The target is the Asp23/Gls24 family envelope stress response protein from Allobaculum.

Target sequence: MSNQTSAMKVTDQYGSIVYNRSVFSAIARNVIDESKDVEVAESSKVFHADKLSWIEDGKLYISIPVRLGVNANVTDLCAALQNKIYESIEYMTDYKPESIEIQVVGFIF

Starting minibinder: PSNGEEIAALRAEIEAIKAKGRAANAAFQATVERINEEDARENGLNPDEISPEGLAILQPVAEGHMAYVIPLVKRLWDLNRRIEELEAQ

Co-folded model of the target and the binder:
């Protein structure tokens, strides 16, 4: 059975800071929303758009289904998005995601 | 025809393909929404849930959508490349 939790806990000198899973999902979505030539594919349970992040055995995983602009360089854009999401989460929470997956599920025409 | 006439025809084809792509996106989103709503109603599910039967219906729909739009995107790339070649002459 997986040891999945809904939050990450960071201990400091006063006790702990608890990051709900939704905080990580919100950060990742915000990076996509601010990025050119990409949008989150919001309306598809097939792509698990309603669960952009999860925590398993103390490790944070992110998977975002996206539509890409038809003129984008797919490889370069997806790599840049992965990097921006990683850096944003690390900067804001000091936690390092285990993996960041960008699922290309369609295009913006 | 002149390069200008050929470029105009290529740009018109690009716009037609983009319109097909936008229509396909809208039809896909509407189909997914309808299937999700029926699945939730038939199985007593919360809006954020999907049954195994619902997923089995949605998976080929999503695969068919991608199979339809990928050739459109590839054609757009070819047309833009052809326009670039003509503009360089």
């Amino acid at each position: 059975m997986s040891n999945q939790t809904s939050a990450m806990k960071v201990t400091d000198q006063y006790g702990s800071i608890v990051y709900n899973r939704s905080v990580f999902s919100a950060i990742a979505r915000n990076v996509i929303d601010e990025s050119k030539d990409v949008e989150v594919a919001e309306s598809s349970k097939v792509f698990h758009a309603d669960k952009l992040s999860w925590i398993e055995d103390g490790k944070l995983y992110i998977s975002i289904p996206v539509r890409l602009g038809v003129n984008a360089n797919v490889t370069d854009l997806c790599a840049a998005l992965q990097n921006k999401i990683y850096e944003s989460i690390e900067y804001m929470t000091d936690y390092k995601p285990e993996s960041i997956e960008i699922q290309v599920v369609g295009f913006i025409f | 025809p002149s390069n200008g006439e050929e470029i105009a025809a290529l740009r018109a084809e690009i716009e037609a393909i983009k319109a097909k792509g936008r229509a396909a996106n809208a039809a896909f989103q509407a189909t997914v929404e309808r299937i999700n709503e029926e699945d939730a109603r038939e199985n007593g599910l919360n809006p954020d849930e999907i049954s195994p039967e619902g997923l089995a219906i949605l998976q080929p729909v999503a695969e068919g959508h991608m199979a339809y739009v990928i050739p459109l995107v590839k054609r757009l790339w070819d047309l833009n490349r052809r326009i670039e070649e003509l503009e360089a002459q």

All structures and binding outcomes described here are computed predictions, and none was measured.

In the first step, N25I decreased the binder's predicted affinity. Asn25, on helix 1, had hydrogen-bonded to the backbone of target Phe107. Isoleucine rested against target Phe109 instead, and that nonpolar contact apparently did not make up for the lost bond. The starting design remained the incumbent.

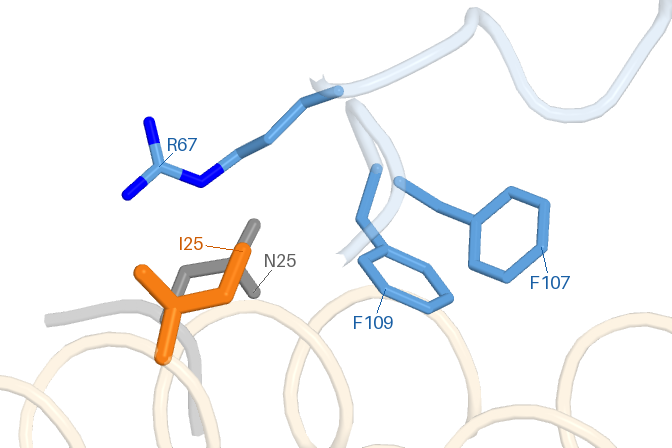
N25I, with the old side chain in gray, the new one in orange, and target Arg67, Phe107 and Phe109 in blue. Each close-up shows one of several predicted models, with close polar atoms joined by dashes; the text follows the consensus of the predictions, so the two can differ.

With N36W in place, the binder was predicted to underperform the incumbent. Asn36, on helix 1, had lain against target Lys45, whereas the tryptophan met target Phe109 in a different binding pose. The large ring may have been hard to accommodate in the original arrangement.

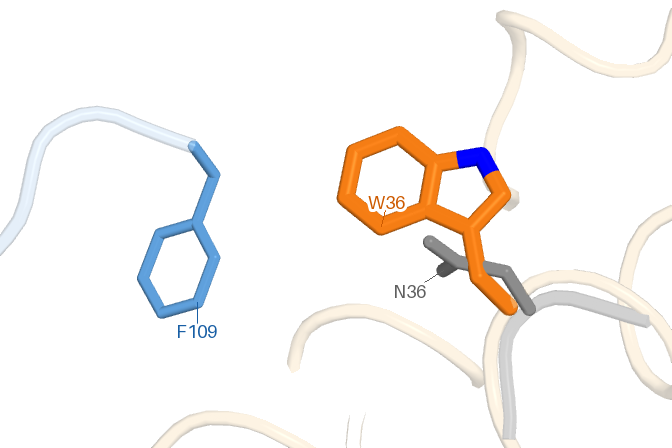
N36W and target Phe109, with the old binder superimposed on the new pose.

Modelled affinity after V73A was reduced. From helix 2, Val73 had contacted a hydrophobic patch formed by target Val70, Phe107 and Phe109. Alanine reached only Phe107, so the cost probably came from leaving the patch underfilled.

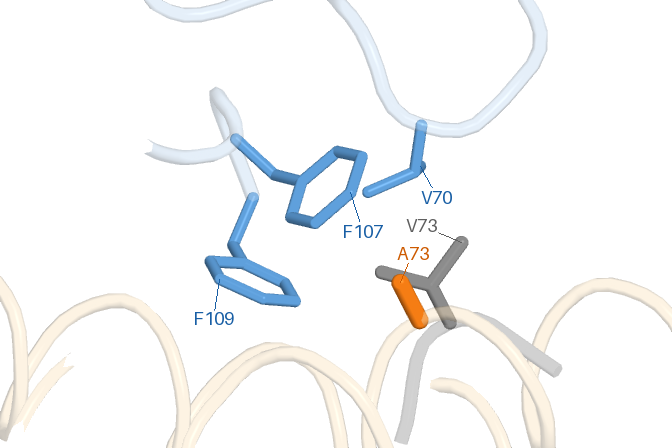
V73A beside target Val70, Phe107 and Phe109.

Against the incumbent, V69E was predicted to make a poorer binder. Val69, a turn before Val73, had sat against target Phe107 and Phe109. With glutamate there, the pose shifted and the side chain met target Val74, suggesting that the aromatic patch accepted a charge poorly. A close approach between the like charges of binder Asp48 and target Asp50 also disappeared, without rescuing the design.

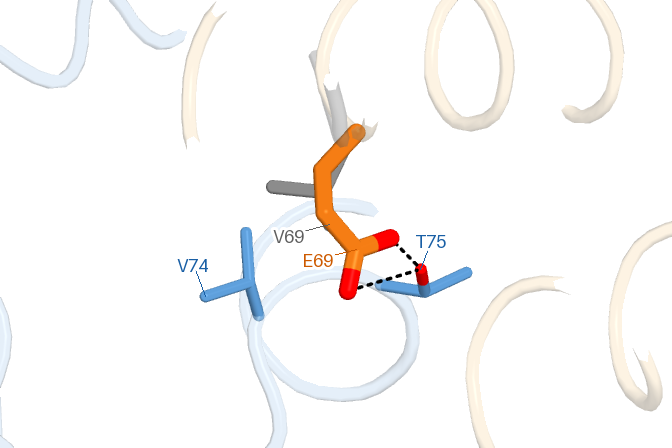
V69E with target Val74 and Thr75, the old binder overlaid on the new pose.

Q29D, when placed in the incumbent, shifted predicted binding favorably. Gln29, on helix 1, had only grazed target Arg67. Aspartate formed a salt bridge with that arginine and both hydrogen-bonded to and packed against target Ser43, so a short acidic side chain seemed well matched to this polar spot. Other helix 1 contacts appeared too: binder Lys18 with target Phe109, Asn25 with target Arg67, and Val32 with target Ser43. The mutation was carried forward.

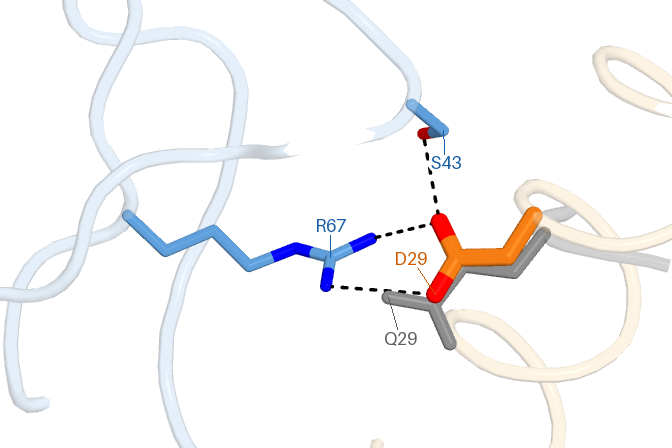
Q29D with target Ser43 and Arg67.

The computed effect of F28Y+H65Y+M66F on binding was detrimental. On helix 1, Phe28 had brushed target Ser43, Ser44, Phe47 and Arg67; tyrosine kept only the light contacts with Ser43 and Arg67. On helix 2, His65 had skimmed target Val105, while Tyr65 lay on target Gly106 and hydrogen-bonded to the Phe107 backbone. Phe66 kept methionine's contact with target Val105 and added Gly106. Elsewhere, binder Asn36 gained contact with target Lys45, but binder Leu55 and Leu58 came off target Phe47. That loss may have outweighed the gains, though no single mutation could be blamed.

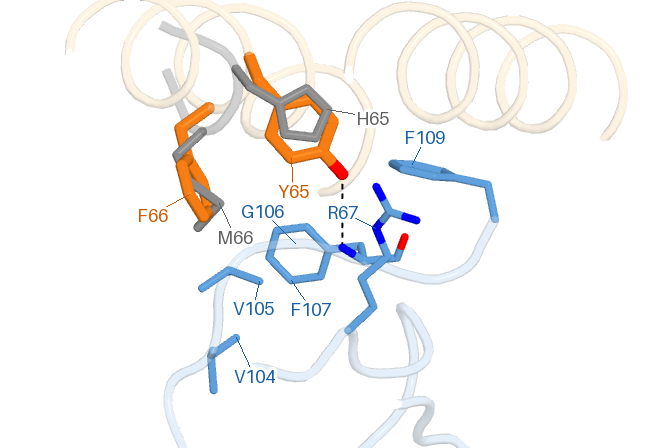
M66F and H65Y near target Val105, Gly106 and Phe107.

D48M+V73L+N80D lowered the binder's expected affinity. In the binder's loop, methionine removed both the charge conflict and the packing with target Asp50, and only grazed target His48 and Lys51. Val73 had contacted target Phe107 and Phe109 in this incumbent; leucine exchanged Phe109 for Val70. Binder position 80 stayed in slight contact with target Asn71. Either packing loss could have contributed, but the mutations were not tested separately.

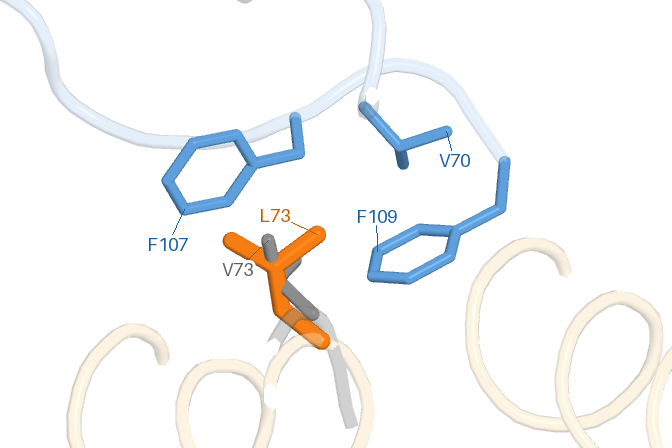
V73L among target Val70, Phe107 and Phe109.

With M66H, the binder appeared in the prediction to match the incumbent, which was retained. Met66 had packed against target Val105, which histidine scarcely reached. Binder Ala62 also left target Phe47, and binder Asp48 drew away from target Asp50. Relief of that repulsion may have offset the lost packing.

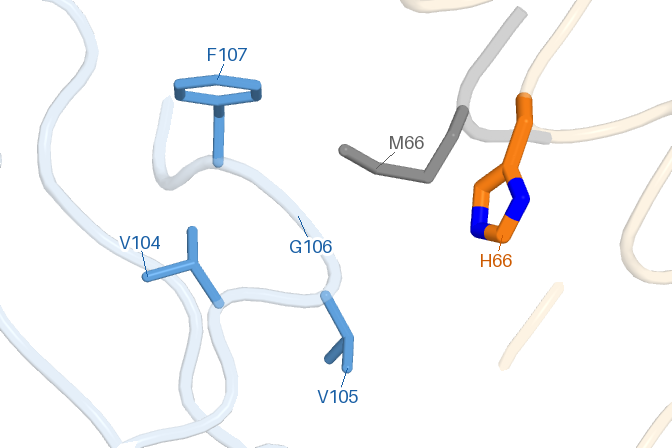
M66H alongside target Val104, Val105, Gly106 and Phe107.

Predicted affinity after K74D was essentially unchanged, and the mutation was not kept. Neither lysine nor aspartate at this helix 2 position made a lasting contact with the target, which probably explains why a charge reversal was tolerated.

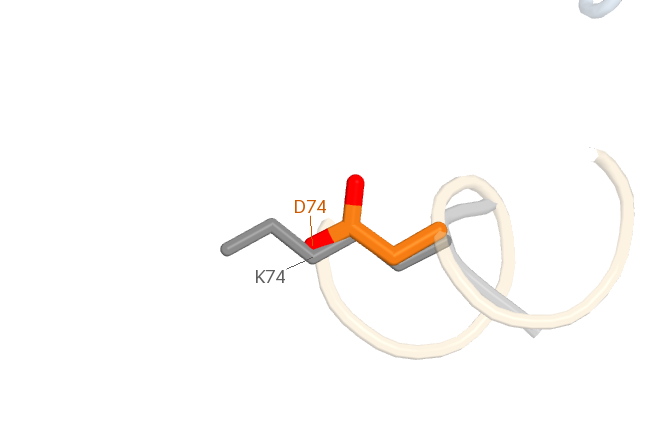
K74D, with no target residue near enough to be drawn.

F28L+N36Q+L58I was predicted to leave the design a weaker binder than the incumbent. Leu28 gave up phenylalanine's light contacts with target Ser44 and Phe47. Gln36 settled against target Val46, which asparagine had only brushed, but Ile58 loosened the contact that leucine had made with target Phe47. Binder Ala62 also lost Phe47, and Asp48 stopped packing against target Asp50. Poorer coverage of the Phe47 ring was a plausible shared cause.

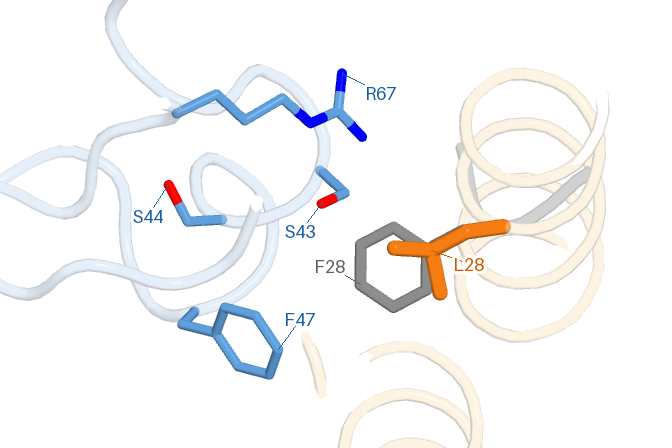
F28L with target Ser43, Ser44, Phe47 and Arg67.

Introducing K18A+V32I+M66S shifted modelled binding unfavorably. Ala18 retained little of lysine's contact with target Phe109, and Ser66 lost methionine's contact with target Val105. Ile32 met target Ser43 as valine had, while binder Asp48 no longer packed against target Asp50. Shortening two contacting side chains probably mattered, although the extra bulk at position 32 could not be excluded.

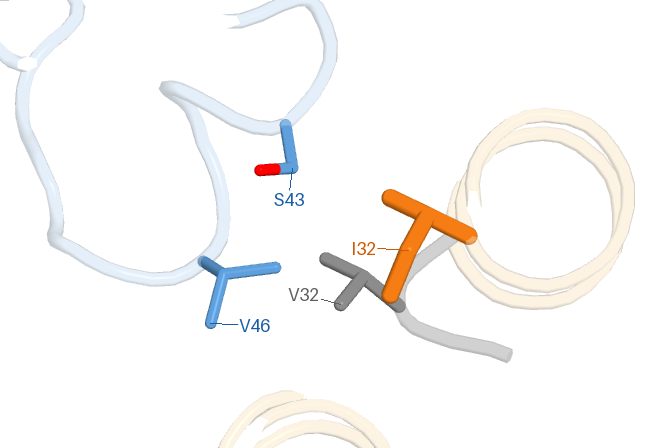
V32I next to target Ser43 and Val46.

The predicted effect of R22M+F28L+N80S was detrimental. Met22, on helix 1, preserved arginine's contact with target Phe109. Of phenylalanine's light contacts, Leu28 kept only target Arg67, and Ser80 lost the faint contact with target Asn71. Binder Met66 gained target Phe107, but Lys18 came off target Phe109 and Leu55 off target Phe47. The interface seemed to thin in several places, with no one mutation clearly responsible.

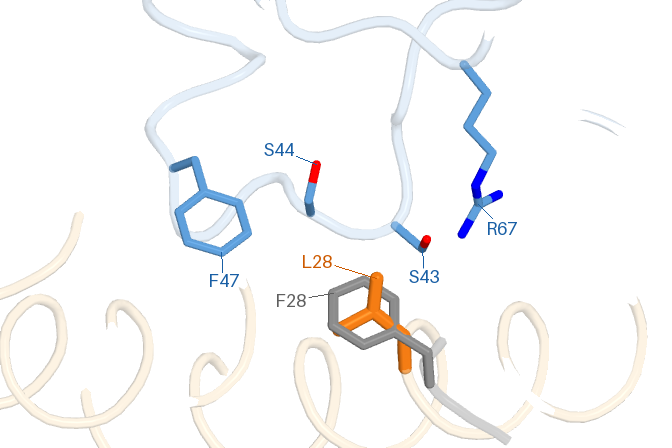
F28L near target Ser43, Ser44, Phe47 and Arg67.

N36A+H65Y+L76I increased the binder's predicted affinity. Ala36, like asparagine, only skimmed target Val46. Tyr65 replaced histidine's marginal contact with target Val105 by packing against Gly106, where the absence of a side chain can let a ring approach the strand. On helix 2, Ile76 kept leucine's contact with target Phe109 but not with Val70. The tyrosine supplied the visible new contact, yet it had also appeared in the unfavorable F28Y+H65Y+M66F, so the gain could be assigned only to the combination. All three mutations entered the incumbent.

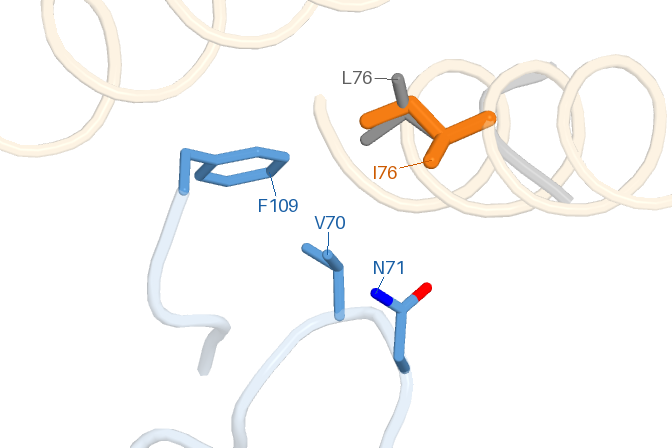
L76I with target Val70, Asn71 and Phe109.

With K18R in place, the binder was expected to match the new incumbent. Arginine lay against target Phe109 just as lysine had, suggesting that either long, basic side chain could serve. Lys18 stayed.

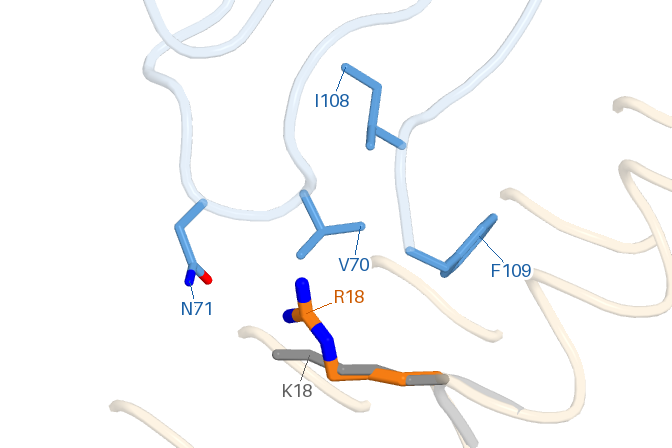
K18R near target Val70, Asn71, Ile108 and Phe109.

Computed affinity after L72N was about the same, and the incumbent stood. Leu72, on helix 2, had been at the fringe of target Phe109, and asparagine made no persistent contact. The position appeared peripheral, though the contacts did not explain why binder Val69 could also lose target Phe107 without evident cost.

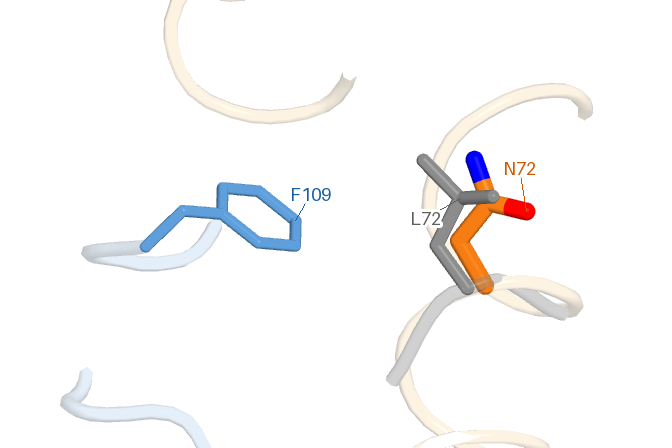
L72N and target Phe109.

Relative to the incumbent, F28W was predicted to give a poorer binder. Phe28 had lightly contacted target Ser43, Ser44 and Arg67. Tryptophan, despite its size, brushed only Arg67, and binder Asp48 lost its packing with target Asp50. Tyrosine and leucine had also shed contacts here, so the site may suit the particular shape of phenylalanine.

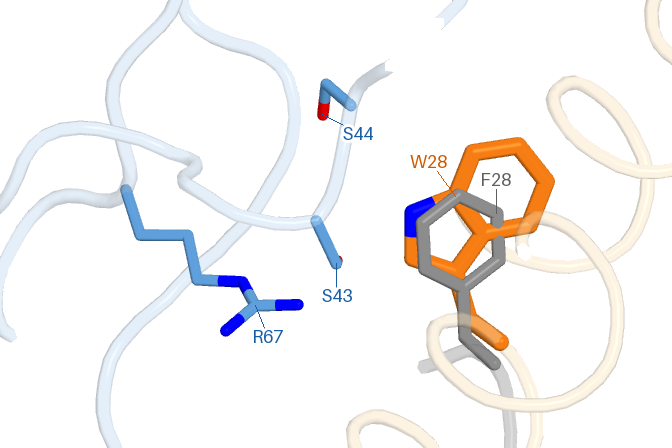
F28W beside target Ser43, Ser44 and Arg67.

N25Y, placed in the incumbent, shifted predicted binding sharply for the worse. Asn25 had packed against target Arg67 and Phe109 while hydrogen-bonding to the Phe107 backbone. Tyrosine stayed against Arg67 but lost the rest, bonding to target Ser43 instead. The salt bridge from binder Asp29 to Arg67 broke, and binder Val69 and Asp48 lost their packing with target Phe107 and Asp50, respectively; binder Leu72 gained target Phe109. Like isoleucine, tyrosine forfeited the backbone bond, and its bulk probably disrupted the neighboring charge pair as well.

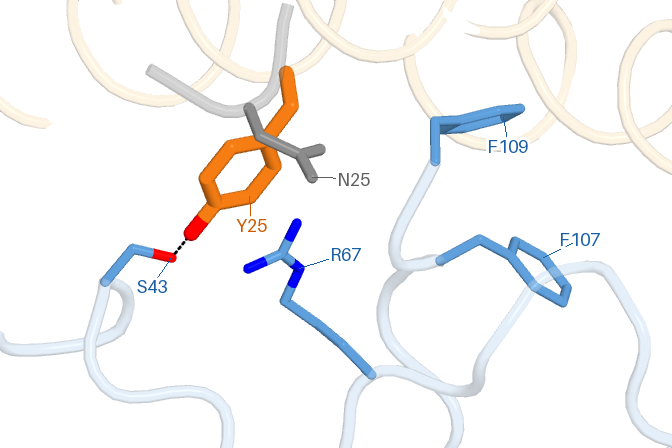
N25Y with target Ser43, Arg67, Phe107 and Phe109.

The effect of V32L on modelled binding was detrimental. Leucine contacted target Ser43 as valine had. Elsewhere, binder Tyr65 gained a hydrogen bond to the backbone of target Phe107, and binder Asp48 stopped packing against target Asp50. These changes did not clearly account for the decline.

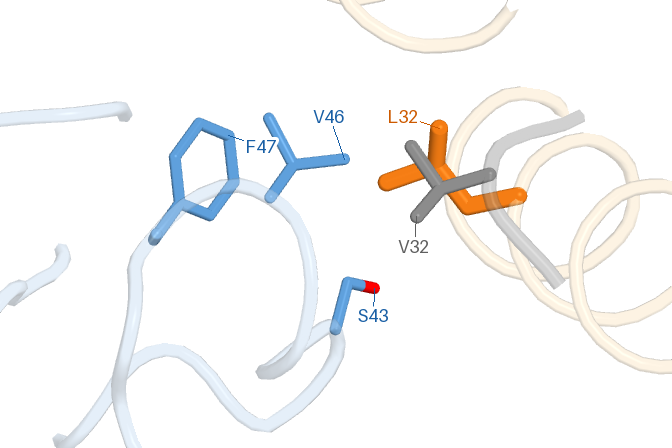
V32L near target Ser43, Val46 and Phe47.

The best design overall carried Q29D+N36A+H65Y+L76I. It was predicted to bind far better than the starting design, and its interface was modelled with confidence.

Final sequence: PSNGEEIAALRAEIEAIKAKGRAANAAFDATVERIAEEDARENGLNPDEISPEGLAILQPVAEGYMAYVIPLVKRIWDLNRRIEELEAQ

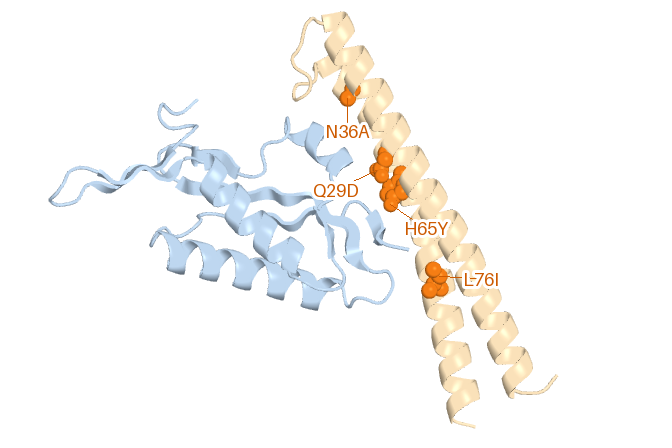
The final complex, with the target in pale blue, the binder in pale orange, and side chains that differ from the start as orange spheres.

The predictions favor a binder that combines compact polar side chains with broad hydrophobic coverage. On helix 1, they favor Asn25 for its bond to the backbone of target Phe107, and Asp29 for target Arg67 and Ser43. Nearby, Phe28 and Val32 are preferred, while the long side chains at binder positions 18 and 22 lie against target Phe109. On helix 2, they favor aliphatic side chains at 69, 73 and 76 over the patch of target Val70, Phe107 and Phe109, with Leu55, Leu58 and Ala62 covering target Phe47. In the best model, binder Tyr65 and Met66 meet target Gly106 and Val105, and binder Trp77 and Asn80 hydrogen-bond to the target's Val70 backbone and Asn71, respectively. Ala36, Tyr65 and Ile76 are supported only as a set.

Binder positions 72 and 74 appear tolerant of polar substitutions. The predictions argue against hydrophobic or aromatic replacements at 25, tryptophan at 28 or 36, leucine at 32, a negative charge at 69, truncation at 73, and combinations that pull the helix 2 leucines away from target Phe47.